Editing a helical minibinder against DmpM

A glutamine projected from a strand of the target, DmpM, within hydrogen-bonding reach of both helices of a 66-residue minibinder. DmpM is the stimulatory component of phenol 2-monooxygenase. All structures and binding outcomes described here were computed, and none was measured.

Target sequence: MSSLVYIAFQDNDNARYVVEAIIQDNPHAVVQHHPAMIRIEAEKRLEIRRETVEENLGRAWDVQEMLVDVITIGGNVDEDDDRFVLEWKN

Starting binder: MSEEEREEEEREEERKEAVRIMLGILFAKRGYFRGLYKAGLISEKLYNLFEEQFKKDKKRYEEILQ

The two are predicted to dock like this:
């Protein structure tokens, strides 16, 4: 059993902006590219920050827009208007 | 068939299998988003963003599978 959290996206242009933001804000994360999917894993915690995604997209972005491209997640979700966090709490 | 040709055929078949799974997931997501929109649980903006991405993804996946 690992304390690994993860999120997987469809591999499309929109998702890549979000993926790049995750890489920027989570230097400990490991990114895996598959034929139609991008999977991101990290020990204990991943944080997706609205501000970083907006910088990459060049426009306003709501955290809920991430759902357009998400396939699956693993971890406890803690979400507000500014960020989406996956973590293991115990 | 050469070893290089066999390896390429195997990679292409793996890609097509992954794409078939993704296409199924994509249609399931479309039903989910349409339901949320009809129920007033997501904005028209979010729904339109999904529909535009759905069209691009579906076209790309179908091209890979042909």
């Amino acid at each position: 059993m690992s304390s690994l959290v993860y999120i997987a996206f469809q591999d499309n242009d929109n998702a890549r902006y979000v993926v790049e933001a995750i890489i920027q804000d989570n230097p400990h994360a490991v990114v895996q590219h598959h034929p139609a999917m991008i999977r991101i894993e990290a020990e204990k915690r991943l944080e997706i920050r609205r501000e970083t995604v907006e910088e990459n997209l060049g426009r306003a972005w709501d955290v809920q827009e991430m759902l357009v491209d998400v396939i699956t997640i693993g971890g406890n979700v803690d979400e507000d208007d500014d960020r989406f966090v996956l973590e293991w709490k115990n | 068939m050469s070893e290089e040709e066999r390896e390429e055929e195997e990679r292409e078949e793996e890609r097509k299998e992954a794409v078939r799974i993704m296409l199924g997931i994509l249609f399931a997501k479309r039903g989910y988003f349409r339901g949320l929109y009809k129920a007033g649980l997501i904005s028209e903006k979010l729904y339109n963003l999904f529909e535009e991405q759905f069209k691009k993804d579906k076209k790309r996946y179908e091209e890979i599978l042909q």

That glutamine, target Q10, formed hydrogen bonds with binder K29, D57 and Y61. Nearby, the binder's first helix set A18 against target P35, M22 against A36 and I71, and F33 against L67. Its second helix laid L46 and L49 on target E65, and F50 and Q53 on V68.

Mutant 1. Of the starting design and the L26M mutant, the mutant was predicted to be the far better binder. Leucine in the first helix had only grazed target Q10, whereas methionine packed against it, probably because its unbranched chain reached farther. Binder M22 also gained contact with Q10, while binder K29 exchanged its hydrogen bond to Q10 for one to the backbone of target L67. L26M was carried forward.

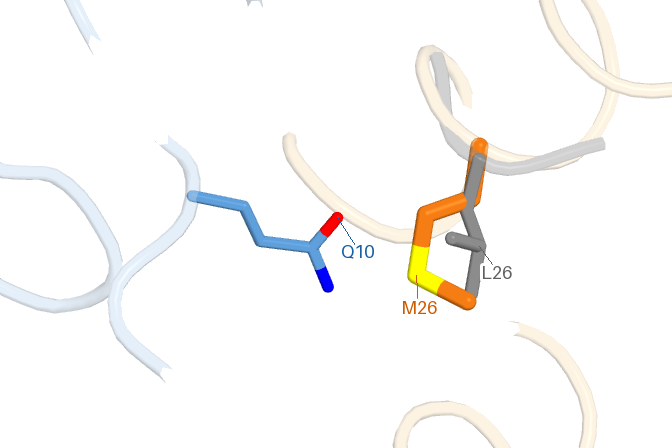
L26M beside target Q10, with the old side chain in gray, the new one in orange and the target in blue. These views use one predicted model apiece and draw its polar contacts as dashes; the text counts only contacts that most of the models share.

Mutant 2. With A18E+F33Q+K45Y, binding was expected to fall far below that of the best design so far. Binder A18 and F33 had rested on target P35 and L67, and K45 had formed a salt bridge with target D62. No reliable pose emerged, but polar groups at nonpolar contacts and the loss of a charge pair were plausible costs.

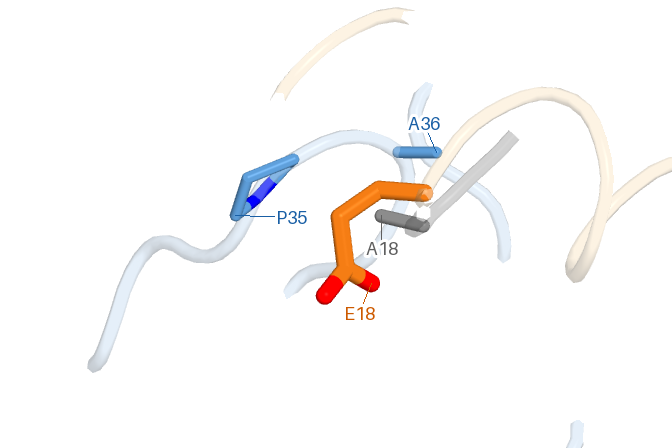
A18E near target P35 and A36.

Mutant 3. For F33W, the computed verdict was a roughly equivalent binder. The larger ring kept contact with target L67 and also reached V68, but the salt bridge from binder K45 to target D62 disappeared. Gain and loss may have cancelled, and the edit was set aside.

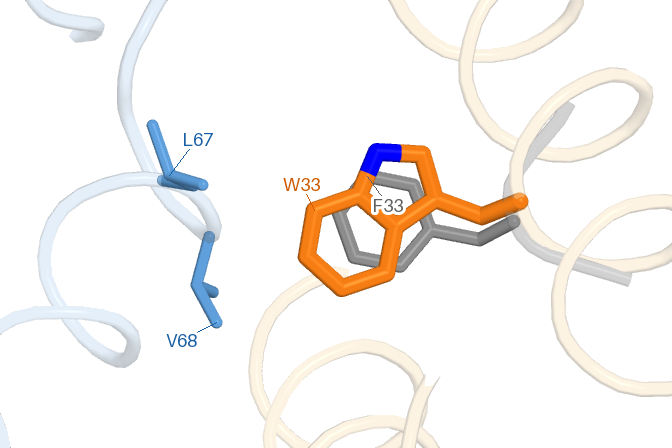
F33W beside target L67 and V68.

Mutant 4. Between M26V+Q53I+D57Y and the best design so far, prediction strongly favored the latter. Binder M26 had touched target Q10, Q53 had lain against target N12 and V68, and D57 had hydrogen-bonded to Q10 and N12. The mutant could not be placed confidently; shorter reach at 26 and disrupted polar contacts may both have mattered.

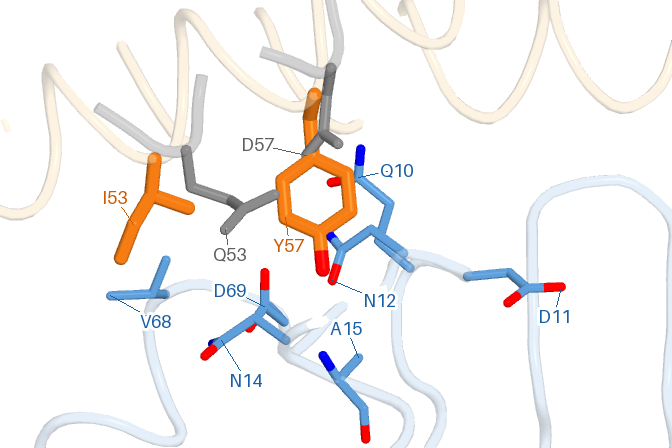
D57Y and Q53I laid onto the earlier design's pose, near target Q10, N12, V68 and D69.

Mutant 5. I25Y+M26L+L46I was expected to weaken binding greatly. Binder Y25 packed against target Q10 and I71, where isoleucine had only brushed I71, and position 46 shifted from target Q64, its partner in the L26M design, to E65. However, binder L26 scarcely reached Q10, M22 lost it, and D57 stopped packing on target N12. Reversing L26M was a likely contributor, although the edits were not separated.

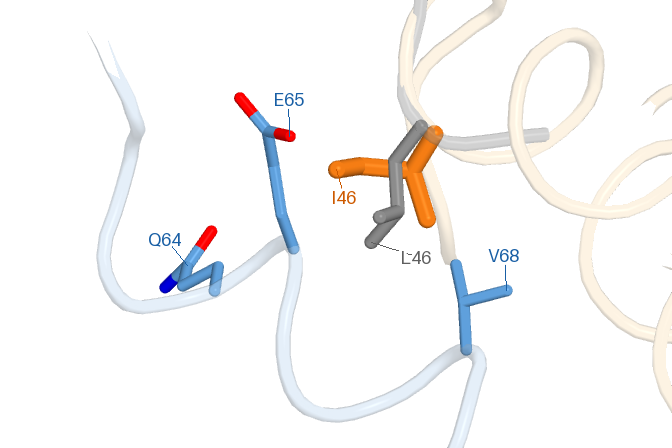
L46I near target Q64, E65 and V68.

Mutant 6. The predicted verdict on M26H+L46E+Q53Y was a severely impaired binder, with no dependable pose. The original side chains had packed against target Q10, Q64, N12 and V68. Glutamate at 46 may have been repelled by target E65, and the rings at 26 and 53 may have fitted less easily than flexible chains.

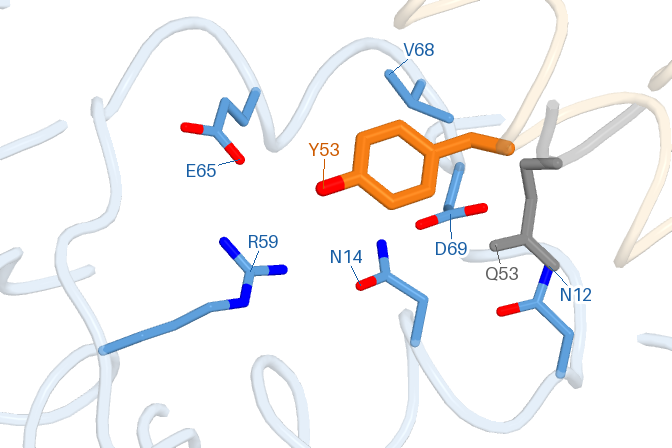
Q53Y laid onto the earlier design's pose, near target N12, E65 and V68.

Mutant 7. Of F33R+L46M+D57E and the best design so far, the latter was by far the better modelled binder. The mutant's placement was uncertain. Arginine put a charge where binder F33 had met nonpolar target L67, and glutamate lengthened the side chain that had hydrogen-bonded to target Q10 and N12. Either could have hurt, as could methionine beside target Q64.

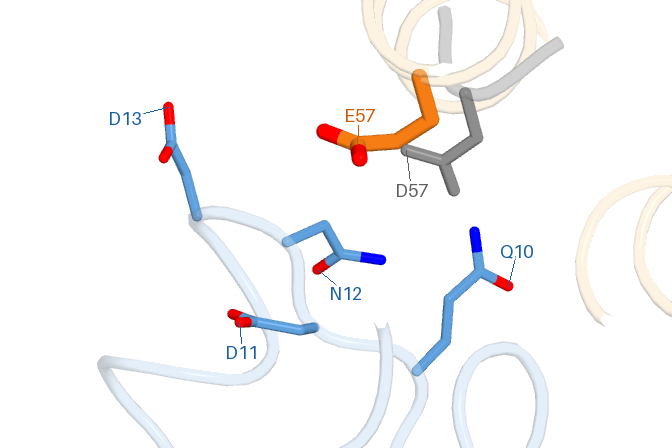
D57E near target Q10, D11, N12 and D13.

Mutant 8. After M26L+E44K+Q53N, predicted binding dropped sharply, and no trustworthy complex was obtained. Binder E44 had made no steady target contact. The likelier causes were the return of leucine beside target Q10 and a shorter amide where binder Q53 had spanned target N12 and V68.

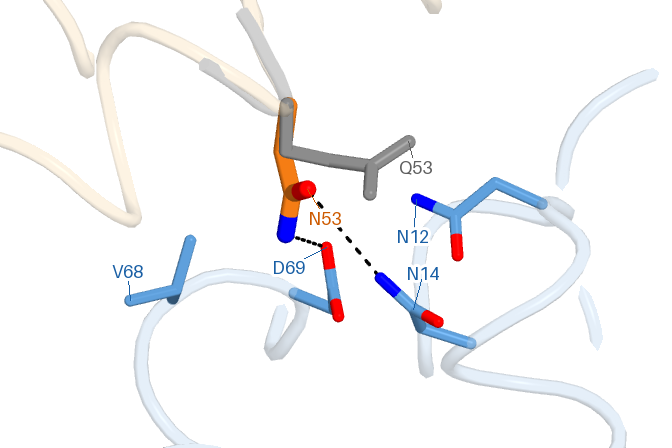
Q53N near target N12, N14, V68 and D69.

Mutant 9. F27Y gave an about equivalent binder in the prediction. Neither ring at this first-helix position held a lasting contact with the target, so the added hydroxyl apparently had little to act on. The edit was not kept.

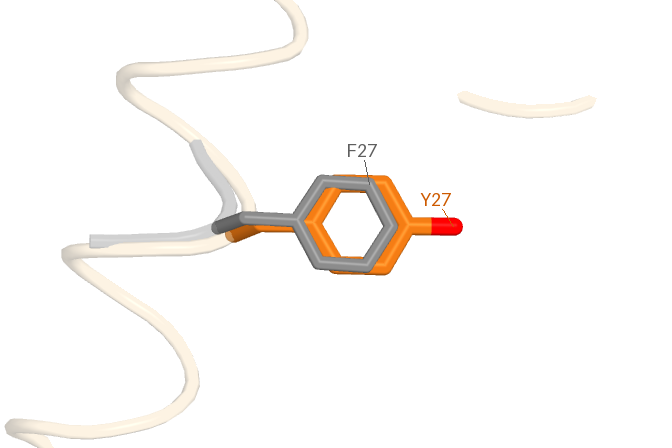
F27Y, with no target residue close enough to draw.

Mutant 10. Compared with M26I, the best design so far was predicted to bind better. Isoleucine, like leucine, only skimmed target Q10. Since all three residues are hydrophobic and similar in size, methionine's advantage probably lay in its length and flexibility.

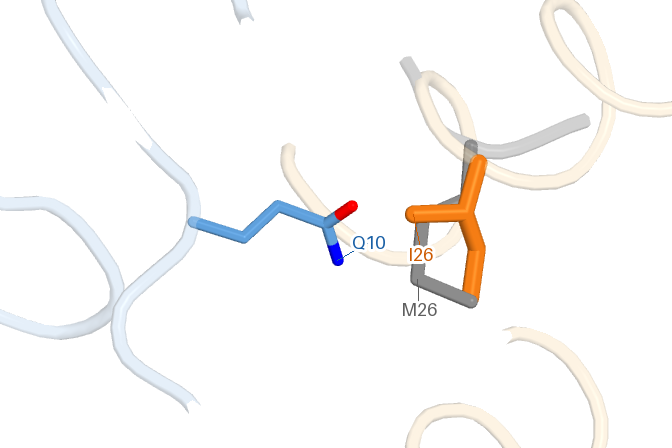
M26I beside target Q10.

Mutant 11. With F50V, binding was expected to decrease steeply. The phenyl ring on the second helix had packed against target V68, which valine hardly reached. The smaller side chain presumably left a gap in this nonpolar contact.

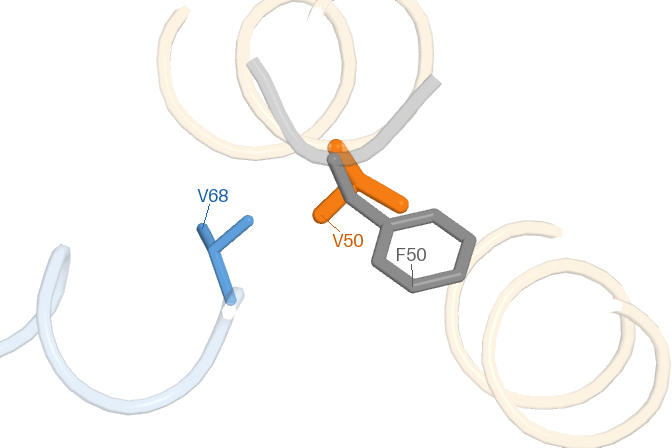
F50V beside target V68.

Mutant 12. For M26L+L46V+R60K, the computed verdict was a much poorer binder, without a settled pose. The edits shortened the side chains facing target Q10 and Q64 and replaced the arginine that had hydrogen-bonded to the backbone of target D11. Each looked conservative, yet each may have sacrificed reach.

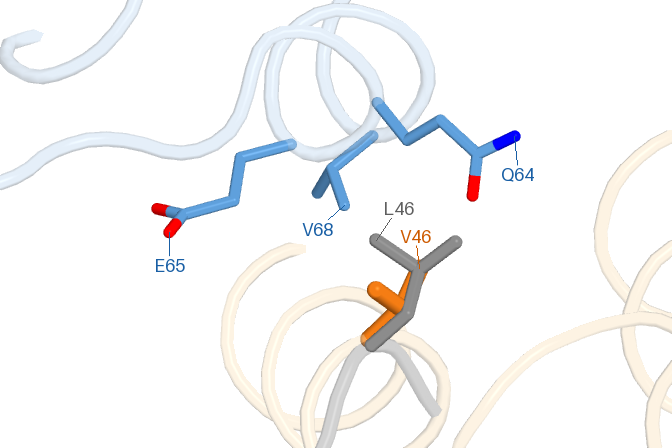
L46V near target Q64, E65 and V68.

Mutant 13. Between A18V and the best design so far, the prediction went heavily against the mutant. Alanine's methyl group had sat against target P35, and with valine the binder could not be positioned reliably. Crowding was a reasonable inference, consistent with the result for the mutant containing A18E.

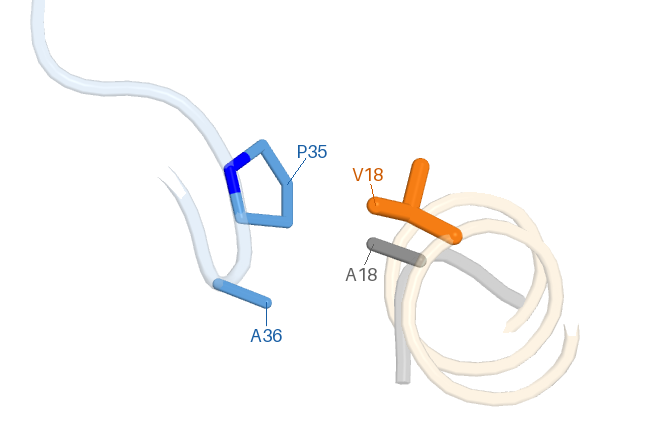
A18V near target P35 and A36.

Mutant 14. E14L+M22W+Q53T was expected to reduce binding greatly. Binder E14 had touched target P35, M22 had nestled among target Q10, A36 and I71, and Q53 had met target N12 and V68. Tryptophan may have been too bulky, but without a credible pose no edit could be singled out.

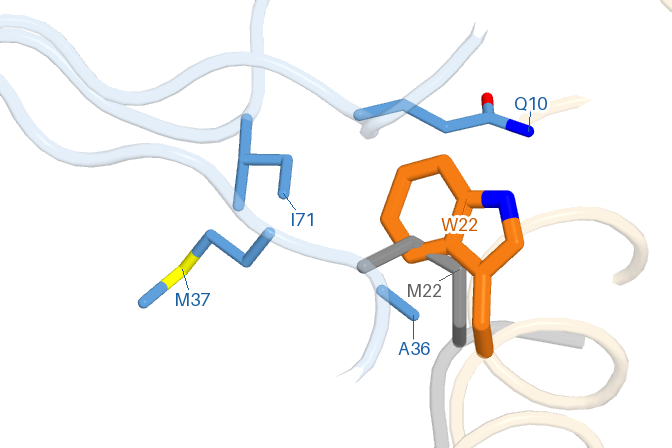
M22W among target Q10, A36, M37 and I71.

Mutant 15. The modelled verdict on M26V+L49V+R60P was a badly impaired binder whose position remained unresolved. Valines shortened the side chains that had reached target Q10 and E65. Proline could not replace arginine's hydrogen bond to the target D11 backbone and may also have distorted the second helix.

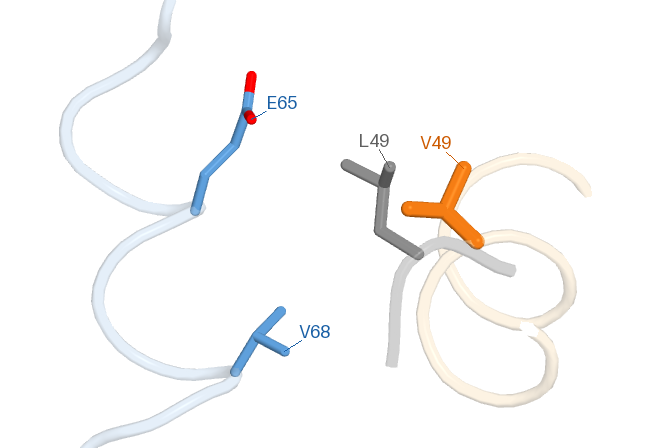
L49V laid onto the earlier design's pose, near target E65 and V68.

Mutant 16. Of F27Y+Y32L+F33W and the best design so far, the mutant was the better predicted binder. Binder W33 covered target V68 as well as L67, and this time the salt bridge from binder K45 to target D62 survived. Positions 27 and 32 had no steady target contact before or after. F27Y and F33W had each been neutral alone, and Y32L was never isolated, so the contacts did not fully explain the gain. All three edits were carried forward.

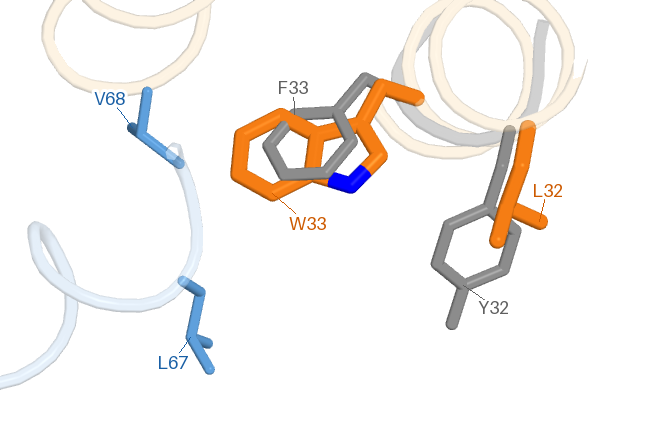
F33W and Y32L, with target L67 and V68.

Mutant 17. With K29S+W33L+F50Y, binding was expected to fall far below the new best design, and no firm pose was found. Serine was probably too short to replace binder K29's hydrogen bonds to the backbone of target L67, V68 and V70. Leucine also offered less surface to L67 and V68, while tyrosine added a hydroxyl near a nonpolar contact.

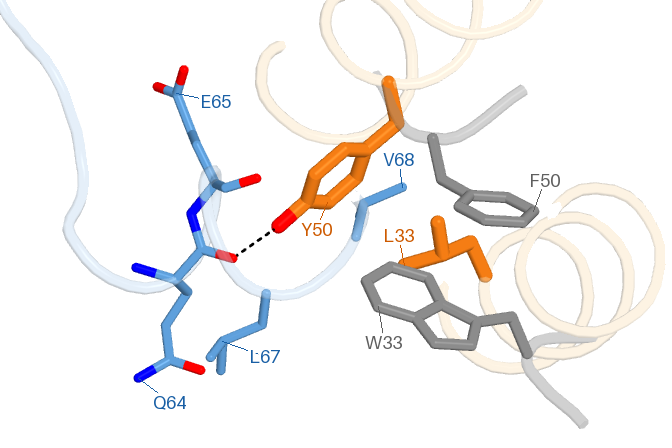
F50Y and W33L near target Q64, E65, L67 and V68.

Mutant 18. L46G yielded a greatly impaired binder in the prediction, with no convincing placement. Glycine removed the side chain that had rested on target Q64 and E65, and its flexibility may also have loosened the second helix.

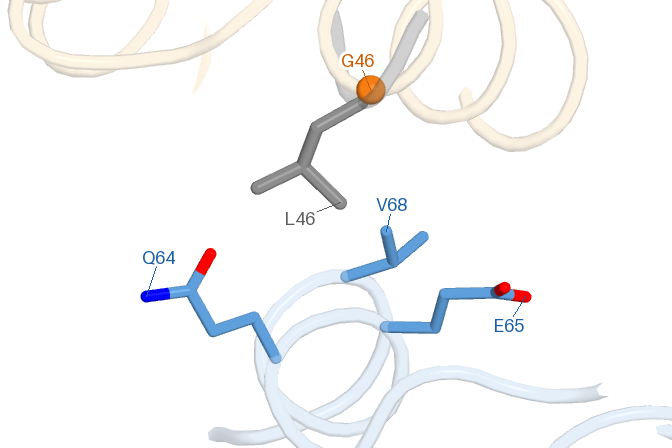
L46G laid onto the earlier design's pose, near target Q64, E65 and V68.

Mutant 19. Set against L46F, the best design so far was predicted to bind far better. The new ring packed on target L67 and V68 instead of Q64 and E65. Binder W33 lost its contacts with L67 and V68, and K29 lost its hydrogen bond to the L67 backbone, suggesting that phenylalanine had displaced its own neighbors.

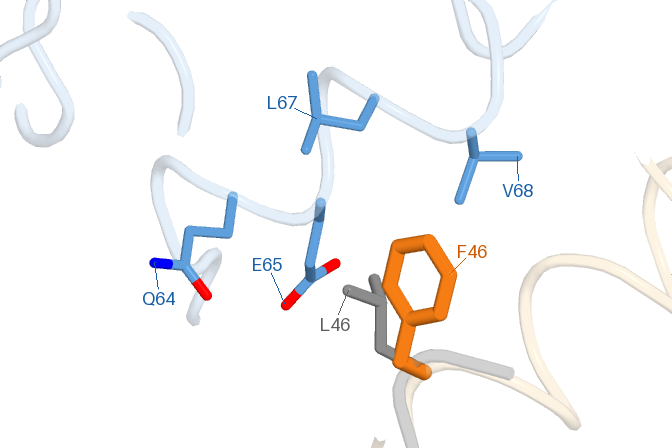
L46F near target Q64, E65, L67 and V68.

The best design overall was mutant 16, which carried L26M+F27Y+Y32L+F33W and was predicted to bind far better than the start, with a confidently modelled interface.

Final binder: MSEEEREEEEREEERKEAVRIMLGIMYAKRGLWRGLYKAGLISEKLYNLFEEQFKKDKKRYEEILQ

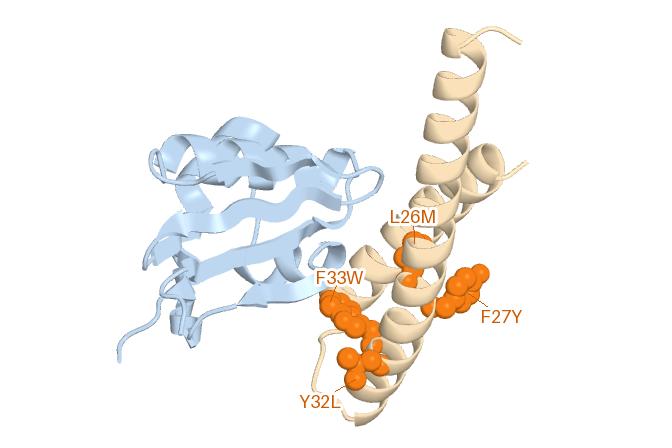
The final complex, with the target in pale blue, the binder in pale orange and side chains that differ from the start as orange spheres.

The predictions favored a binder that surrounded target Q10 and covered the nonpolar pair L67 and V68. At Q10, this meant flexible methionines at binder positions 22 and 26, with hydrogen bonds from D57 and Y61. At L67 and V68, it meant aromatic rings at binder positions 33 and 50, with K29 reaching the target backbone. Binder R60 bonded to the backbone of target D11, and K45 paired with target D62, although the polar positions were never edited alone.

Single edits gave the clearest guidance on size: the predictions favored a small alanine at 18, a long unbranched chain at 26, a medium-sized leucine at 46 and a full ring at 50. They disfavored branched residues at 26, added bulk against target P35, a valine at 50, and either glycine or phenylalanine at 46.